Client: The target is subunit M, the DNA methyltransferase of a type I restriction-modification system from an unclassified Methanosarcina, possibly just one domain.

Target sequence: MQSIEQMSYLFSMKKLEDMDVLEQGWANVNGQVYVSIYEGHEDCRWSEWKHKPAEEMMKHVRDVVFPFIKNIHDGERFFRSI

Starting minibinder, 82 residues: SSFLEKLLEASDEEFEKLVEKKAKENPEEQEAIMIGALLANIFKFSSKEERKEVAEVLREFAKGVNSKIIEEMAEDMEKEIN

Structure prediction before any mutation:
């Protein structure tokens, strides 16, 4: 695990989950369809991994959750930089 | 102030720097520190009701790892629930 690259995503988890709820709410009010950022990645939701035993939690966050967050950030930044 | 208190007061940029420094000073505990920091970040942006749950998760994590750093974070987070 490269600590510097993964550090840039540490503060995202709760904000991402809250944003997903907000985006769904706004889509409902506006009569629009919102495809969740967690579509196909439900095991990345804080609510889905918060009760894992410590060793399993460390492996899951390292191998599944952080890569998910990194891909979201890289996708957004790459799009804007083009 | 404690490591946790510094994290809760920090800007997003300073949060990352604090976590990186702590992880570099304690390389054998780097993964545990990353998880503790992630939980601190979730706590920081949670409602008062959710904060109790996050503190419980950190306490259970602390029981599952042999780390004075994580145990101290759990103690400090429990004090911050109020």
């Amino acid at each position: 695990m490269q600590s510097i690259e993964q550090m840039s995503y540490l503060f995202s988890m709760k904000k991402l989950e809250d944003m997903d709820v907000l985006e769904q709410g706004w889509a409902n009010v506006n009569g629009q369809v919102y495809v969740s950022i967690y579509e196909g990645h439900e095991d990345c939701r804080w609510s889905e991994w918060k009760h894992k035993p410590a060793e399993e939690m460390m492996k899951h966050v390292r191998d599944v959750v952080f890569p998910f967050i990194k891909n979201i950030h890289d996708g957004e930044r790459f799009f804007r930089s083009i | 102030s404690s490591f946790l208190e510094k994290l809760l007061e920090a800007s997003d940029e300073e949060f990352e720097k604090l976590v990186e420094k702590k992880a570099k000073e304690n390389p054998e505990e780097q993964e545990a520190i990353m998880i503790g920091a992630l939980l601190a970040n979730i706590f920081k942006f949670s409602s008062k009701e959710e904060r109790k749950e996050v503190a419980e998760v950190l306490r259970e994590f602390a029981k599952g790892v042999n780390s004075k750093i994580i145990e101290e974070m759990a103690e400090d987070m429990e004090k911050e629930i109020n």

Where is the site?

Consultant: It is mostly helical, with hydrophobic target residues such as M7, F11, W46 and M58 alongside the basic K14, K50 and R62. All structures and binding effects here are computed predictions, not experimental findings.

Client: What does E16P do? The binder's E16, in helix 2, lies against target M7 and F11.

Consultant: It is predicted to strengthen binding and becomes the parent. P16 touches target S8 and F11, and binder V19 gains target I4 and F11. A compact, uncharged ring probably suits this largely nonpolar patch.

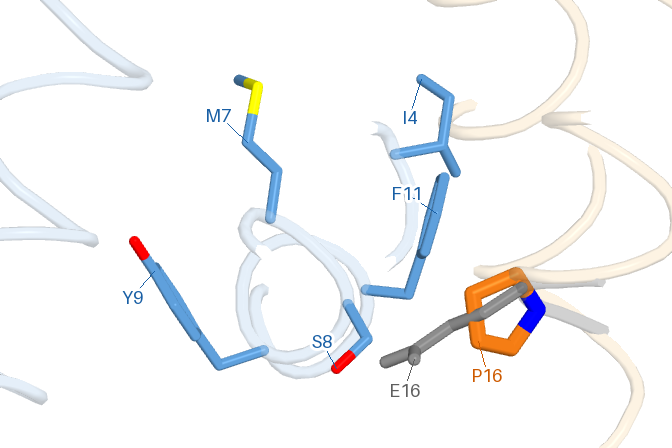
E16P near target I4, M7, S8 and F11, with the old side chain gray, the new one orange and target residues blue. In every panel, a dashed line is a polar contact in that particular model; some don't hold up in repeat predictions, and the text doesn't count them.

Client: And F15N+V65A? Binder F15 touches target F11, and V65 touches target M58.

Consultant: Predicted binding weakens sharply, and the parent stays. No reliable placement emerges. Both replacements remove hydrophobic surface, but their effects cannot be separated.

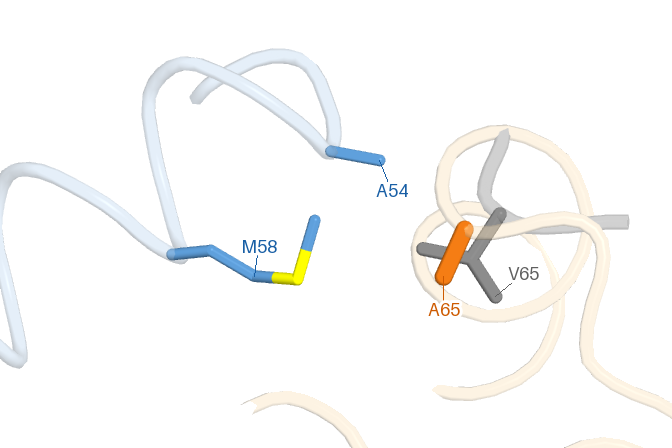
V65A laid onto the parent's pose, near target A54 and M58.

Client: What about V19Q, where the valine meets target I4 and F11?

Consultant: This is predicted to weaken binding and is dropped. Q19 touches target M7 instead, while binder M34 and A37 lose F11. A polar amide likely fits this greasy spot less well.

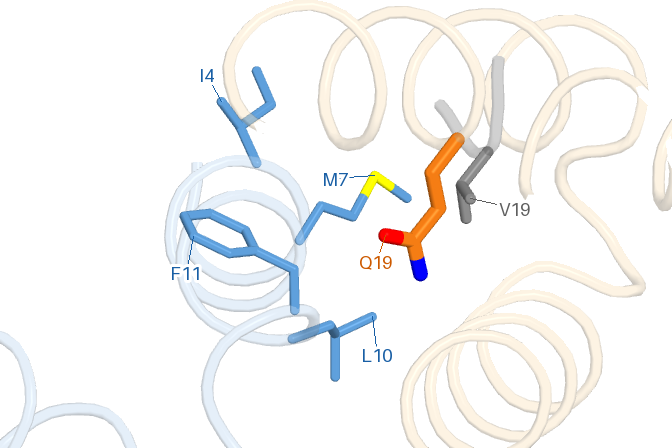
V19Q beside target I4, M7, L10 and F11.

Client: How does F15A fare, removing the ring that rests on target F11?

Consultant: Binding is predicted to strengthen, so it joins E16P in the parent. A15 still touches F11, while binder P16 gains target I4 and V19 regains M7. Less bulk may let helix 2 settle better.

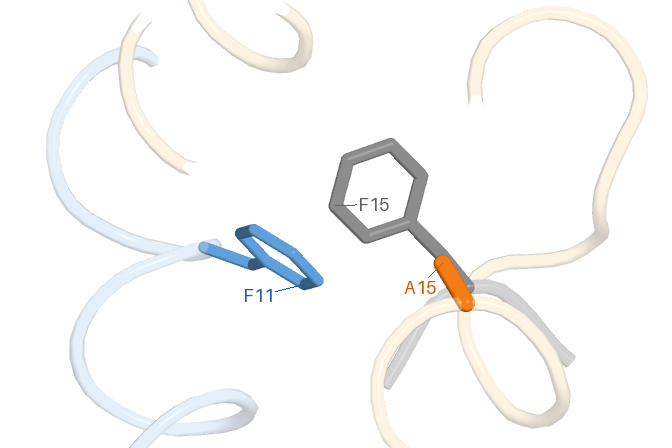
F15A beside target F11.

Client: And L38S, in helix 3? The leucine sits among target L10, W49 and V61.

Consultant: The prediction is much weaker binding, so leucine stays. S38 gives up those partners and touches only target M13, probably leaving a hydrophobic pocket underfilled.

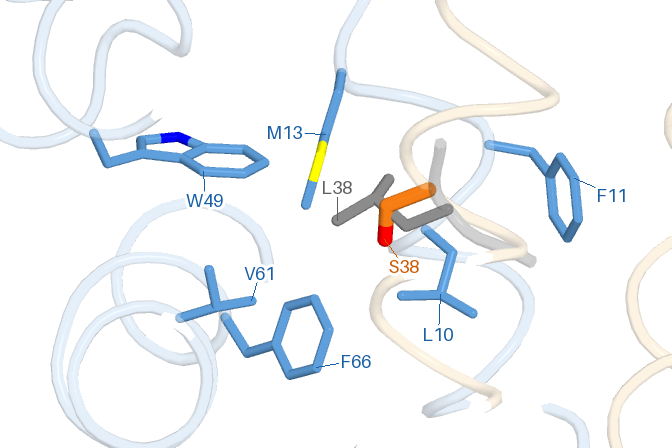
L38S among target L10, M13, W49 and V61.

Client: What of F45R+V57A? Binder F45 grazes target K14, K15 and D18, and V57 contacts target W46 and K50.

Consultant: The pair is predicted to weaken binding greatly and is discarded. R45 lies against K14, A57 keeps only W46, and binder D12 loses its salt bridge to K15. Charge repulsion, reduced packing or both could be responsible.

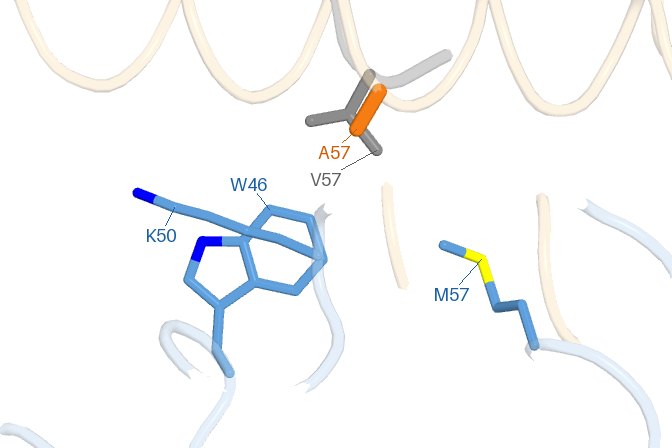
V57A near target W46, K50 and M57.

Client: Does A37I matter? The alanine touches target F11.

Consultant: It substantially weakens predicted binding, and the parent stands. I37 still meets F11, but binder P16 loses target I4 and I42 loses M13. The branched side chain may crowd the interface.

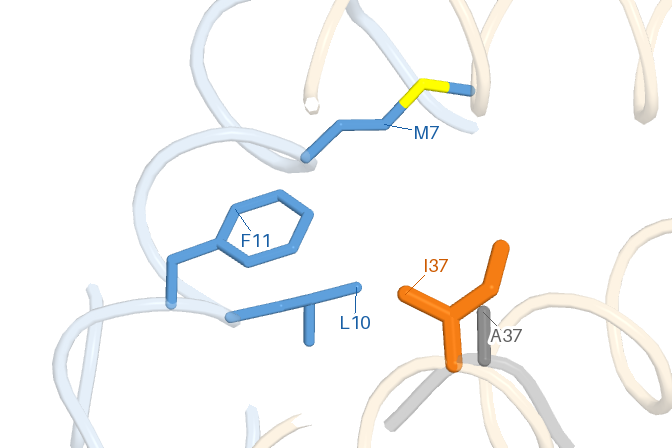
A37I beside target M7, L10 and F11.

Client: And E31R? The glutamate touches target M58 and forms a salt bridge with R62.

Consultant: Much weaker binding is predicted, so E31 remains. The binder shifts position, and R31 sits near R62, presumably turning attraction into repulsion.

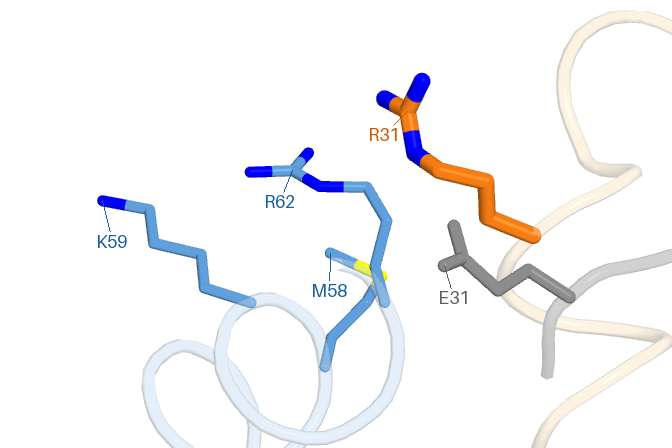
E31R near target M58, K59 and R62.

Client: What happens with I35E? The isoleucine nestles against target M57, M58 and V61.

Consultant: It is predicted to weaken binding severely and is rejected. The binder has no dependable position, plausibly because burying a charge among nonpolar residues is costly.

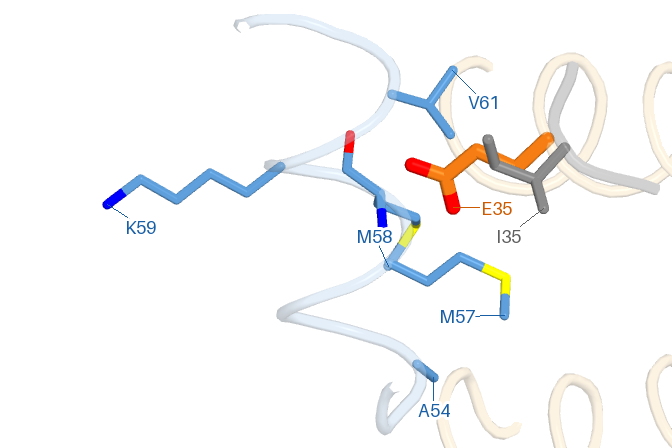
I35E laid onto the parent's pose, near target M57, M58 and V61.

Client: And Q30K, where the glutamine has no lasting target contact?

Consultant: Predicted binding is essentially unchanged, and the parent keeps Q30. The lysine only brushes target S3 and Q6, suggesting a peripheral position.

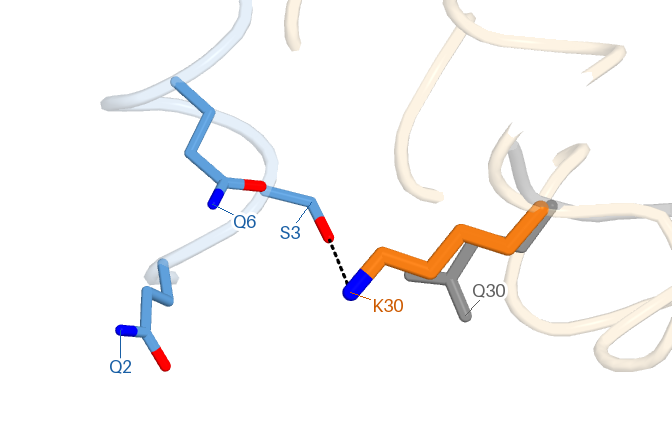
Q30K near target Q2, S3 and Q6.

Client: How about P16F+E50Q? Binder P16 now touches target I4, M7, S8 and F11, and E50 forms a salt bridge with target K14.

Consultant: Together they are predicted to weaken binding markedly, and neither is kept. F16 retains only I4 and M7, and neutral Q50 hardly reaches K14. Either loss could explain it.

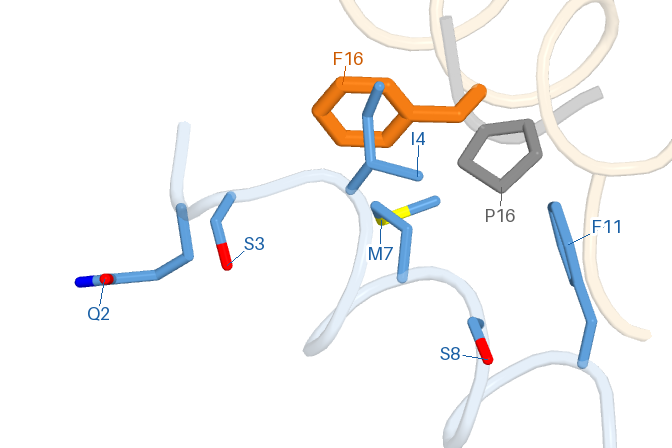
P16F near target I4, M7, S8 and F11.

Client: What does E53Y do in helix 4? The glutamate lies along target K50 and forms a salt bridge with it.

Consultant: Binding is predicted to weaken greatly, so the parent holds. The complex has no trustworthy arrangement. A bulky, neutral ring may be a poor neighbor for that lysine.

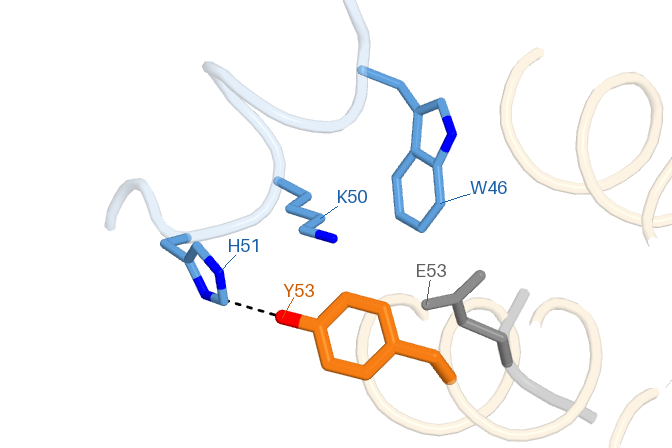
E53Y near target W46, K50 and H51.

Client: And E53K, replacing that same partner of target K50?

Consultant: This also leaves predicted binding far weaker and is dropped. The binder moves, with K53 touching target M57 and hydrogen bonding to the K52 backbone, while binder A15 and P16 lose F11. Repulsion from K50 may drive the shift.

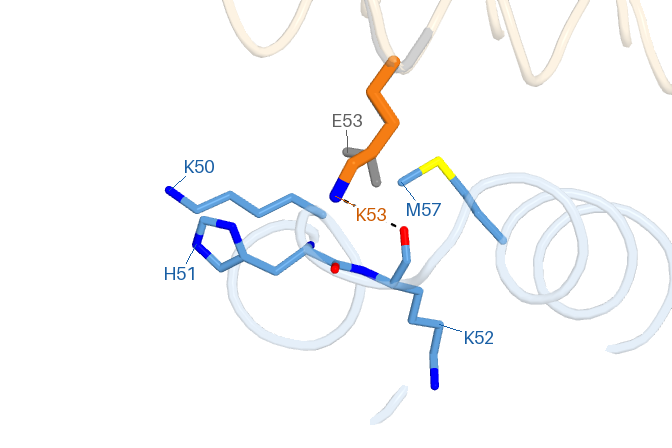
E53K near target K50, K52 and M57, with the old binder laid onto the new pose.

Client: What about M34Q+E53D? Binder M34 touches target Q6 and M7, and E53 pairs with K50.

Consultant: This combination is predicted to strengthen binding, and both replacements enter the parent. Q34 keeps M7, while D53 stays acidic but only skims K50, so that salt bridge seems dispensable. The contacts do not explain the gain, and neither replacement can be credited alone.

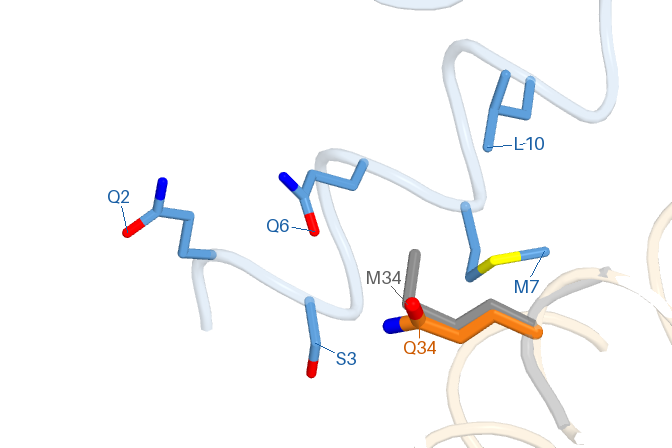
M34Q near target Q6, M7 and L10.

Client: And Q34Y+V57F? Binder Q34 rests on target M7, and V57 on target W46 and K50.

Consultant: Predicted binding weakens drastically, and the pair is set aside. No convincing placement is found. Either aromatic ring might be too large for its space.

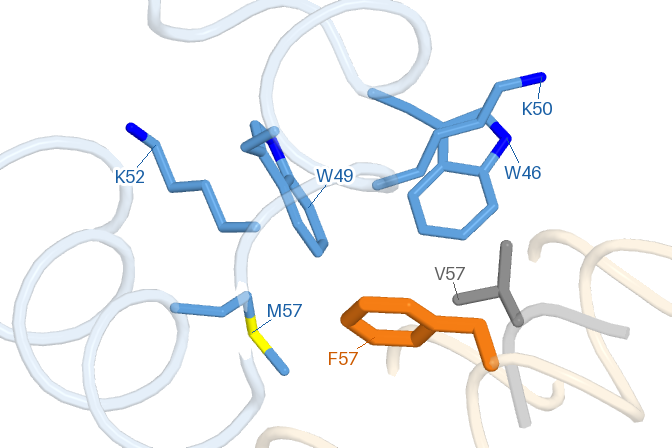
V57F laid near target W46, W49 and K50.

Client: What does P16E give, restoring glutamate where proline touches target I4, M7, S8 and F11?

Consultant: It is predicted to weaken binding, so proline stays. E16 touches only M7, and binder V19 loses F11. As in the first round, proline seems to seat helix 2 better.

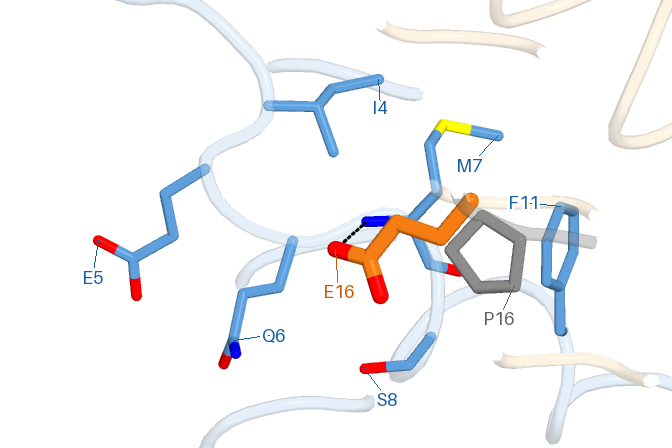
P16E near target I4, M7, S8 and F11.

Client: And I35W, where the isoleucine now contacts target M58 and V61?

Consultant: A large weakening of binding is predicted, and I35 is retained. W35 keeps both partners, but binder E31 loses its bridge to R62, L38 loses W49 and V65 loses M58. The ring probably pries its neighbors away, so size appears to matter here as well as hydrophobicity.

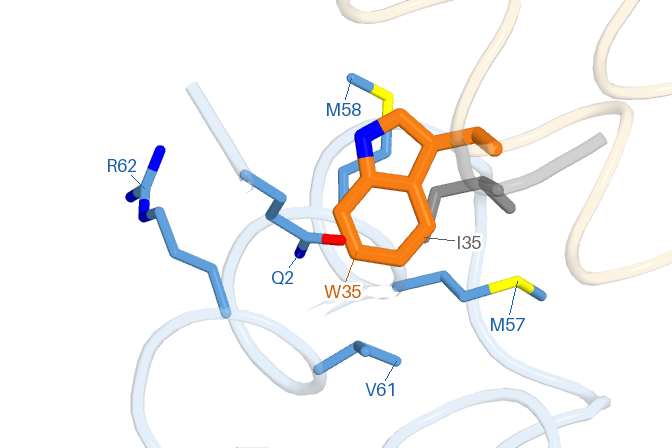
I35W near target M58, V61 and R62.

Client: Which design is best overall?

Consultant: The one carrying F15A+E16P+M34Q+E53D. It is predicted to bind far more strongly than the start, with a confidently modelled interface.

Final sequence: SSFLEKLLEASDEEAPKLVEKKAKENPEEQEAIQIGALLANIFKFSSKEERKDVAEVLREFAKGVNSKIIEEMAEDMEKEIN

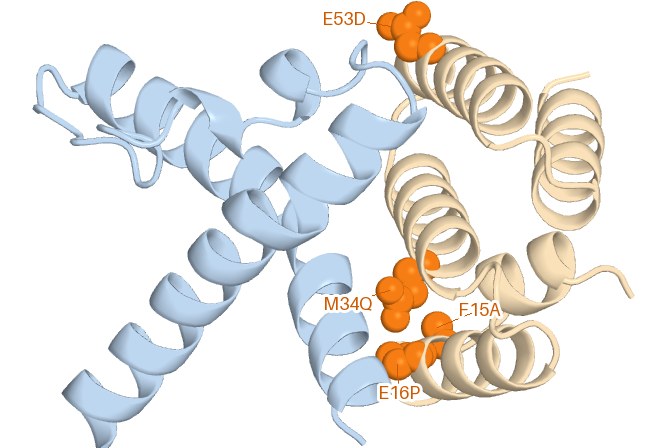
The final complex, with the target pale blue, the binder pale orange and side chains that differ from the start as orange spheres.

Client: So what does this target want from a binder?

Consultant: The predictions favor a closely fitted hydrophobic center, with binder I35 against target M58 and V61, and L38 against L10, W49 and V61. Around target M7 and F11, they favor compact nonpolar binder residues: A15, P16, V19 and A37. Binder L39, I42 and F61 add hydrophobic contacts but were never varied, while V57 and V65 changed only in pairs.

At the edges, they favor acids: binder E31 facing target R62, glutamate or aspartate at 53 near K50 and, less certainly, E50 facing K14. Glutamine at 34 is supported only alongside D53, and position 30 tolerates lysine.

They argue against positive charge at binder positions 31 and 53, polar residues at 19, 35 and 38, and extra bulk at 35, 37 and 53.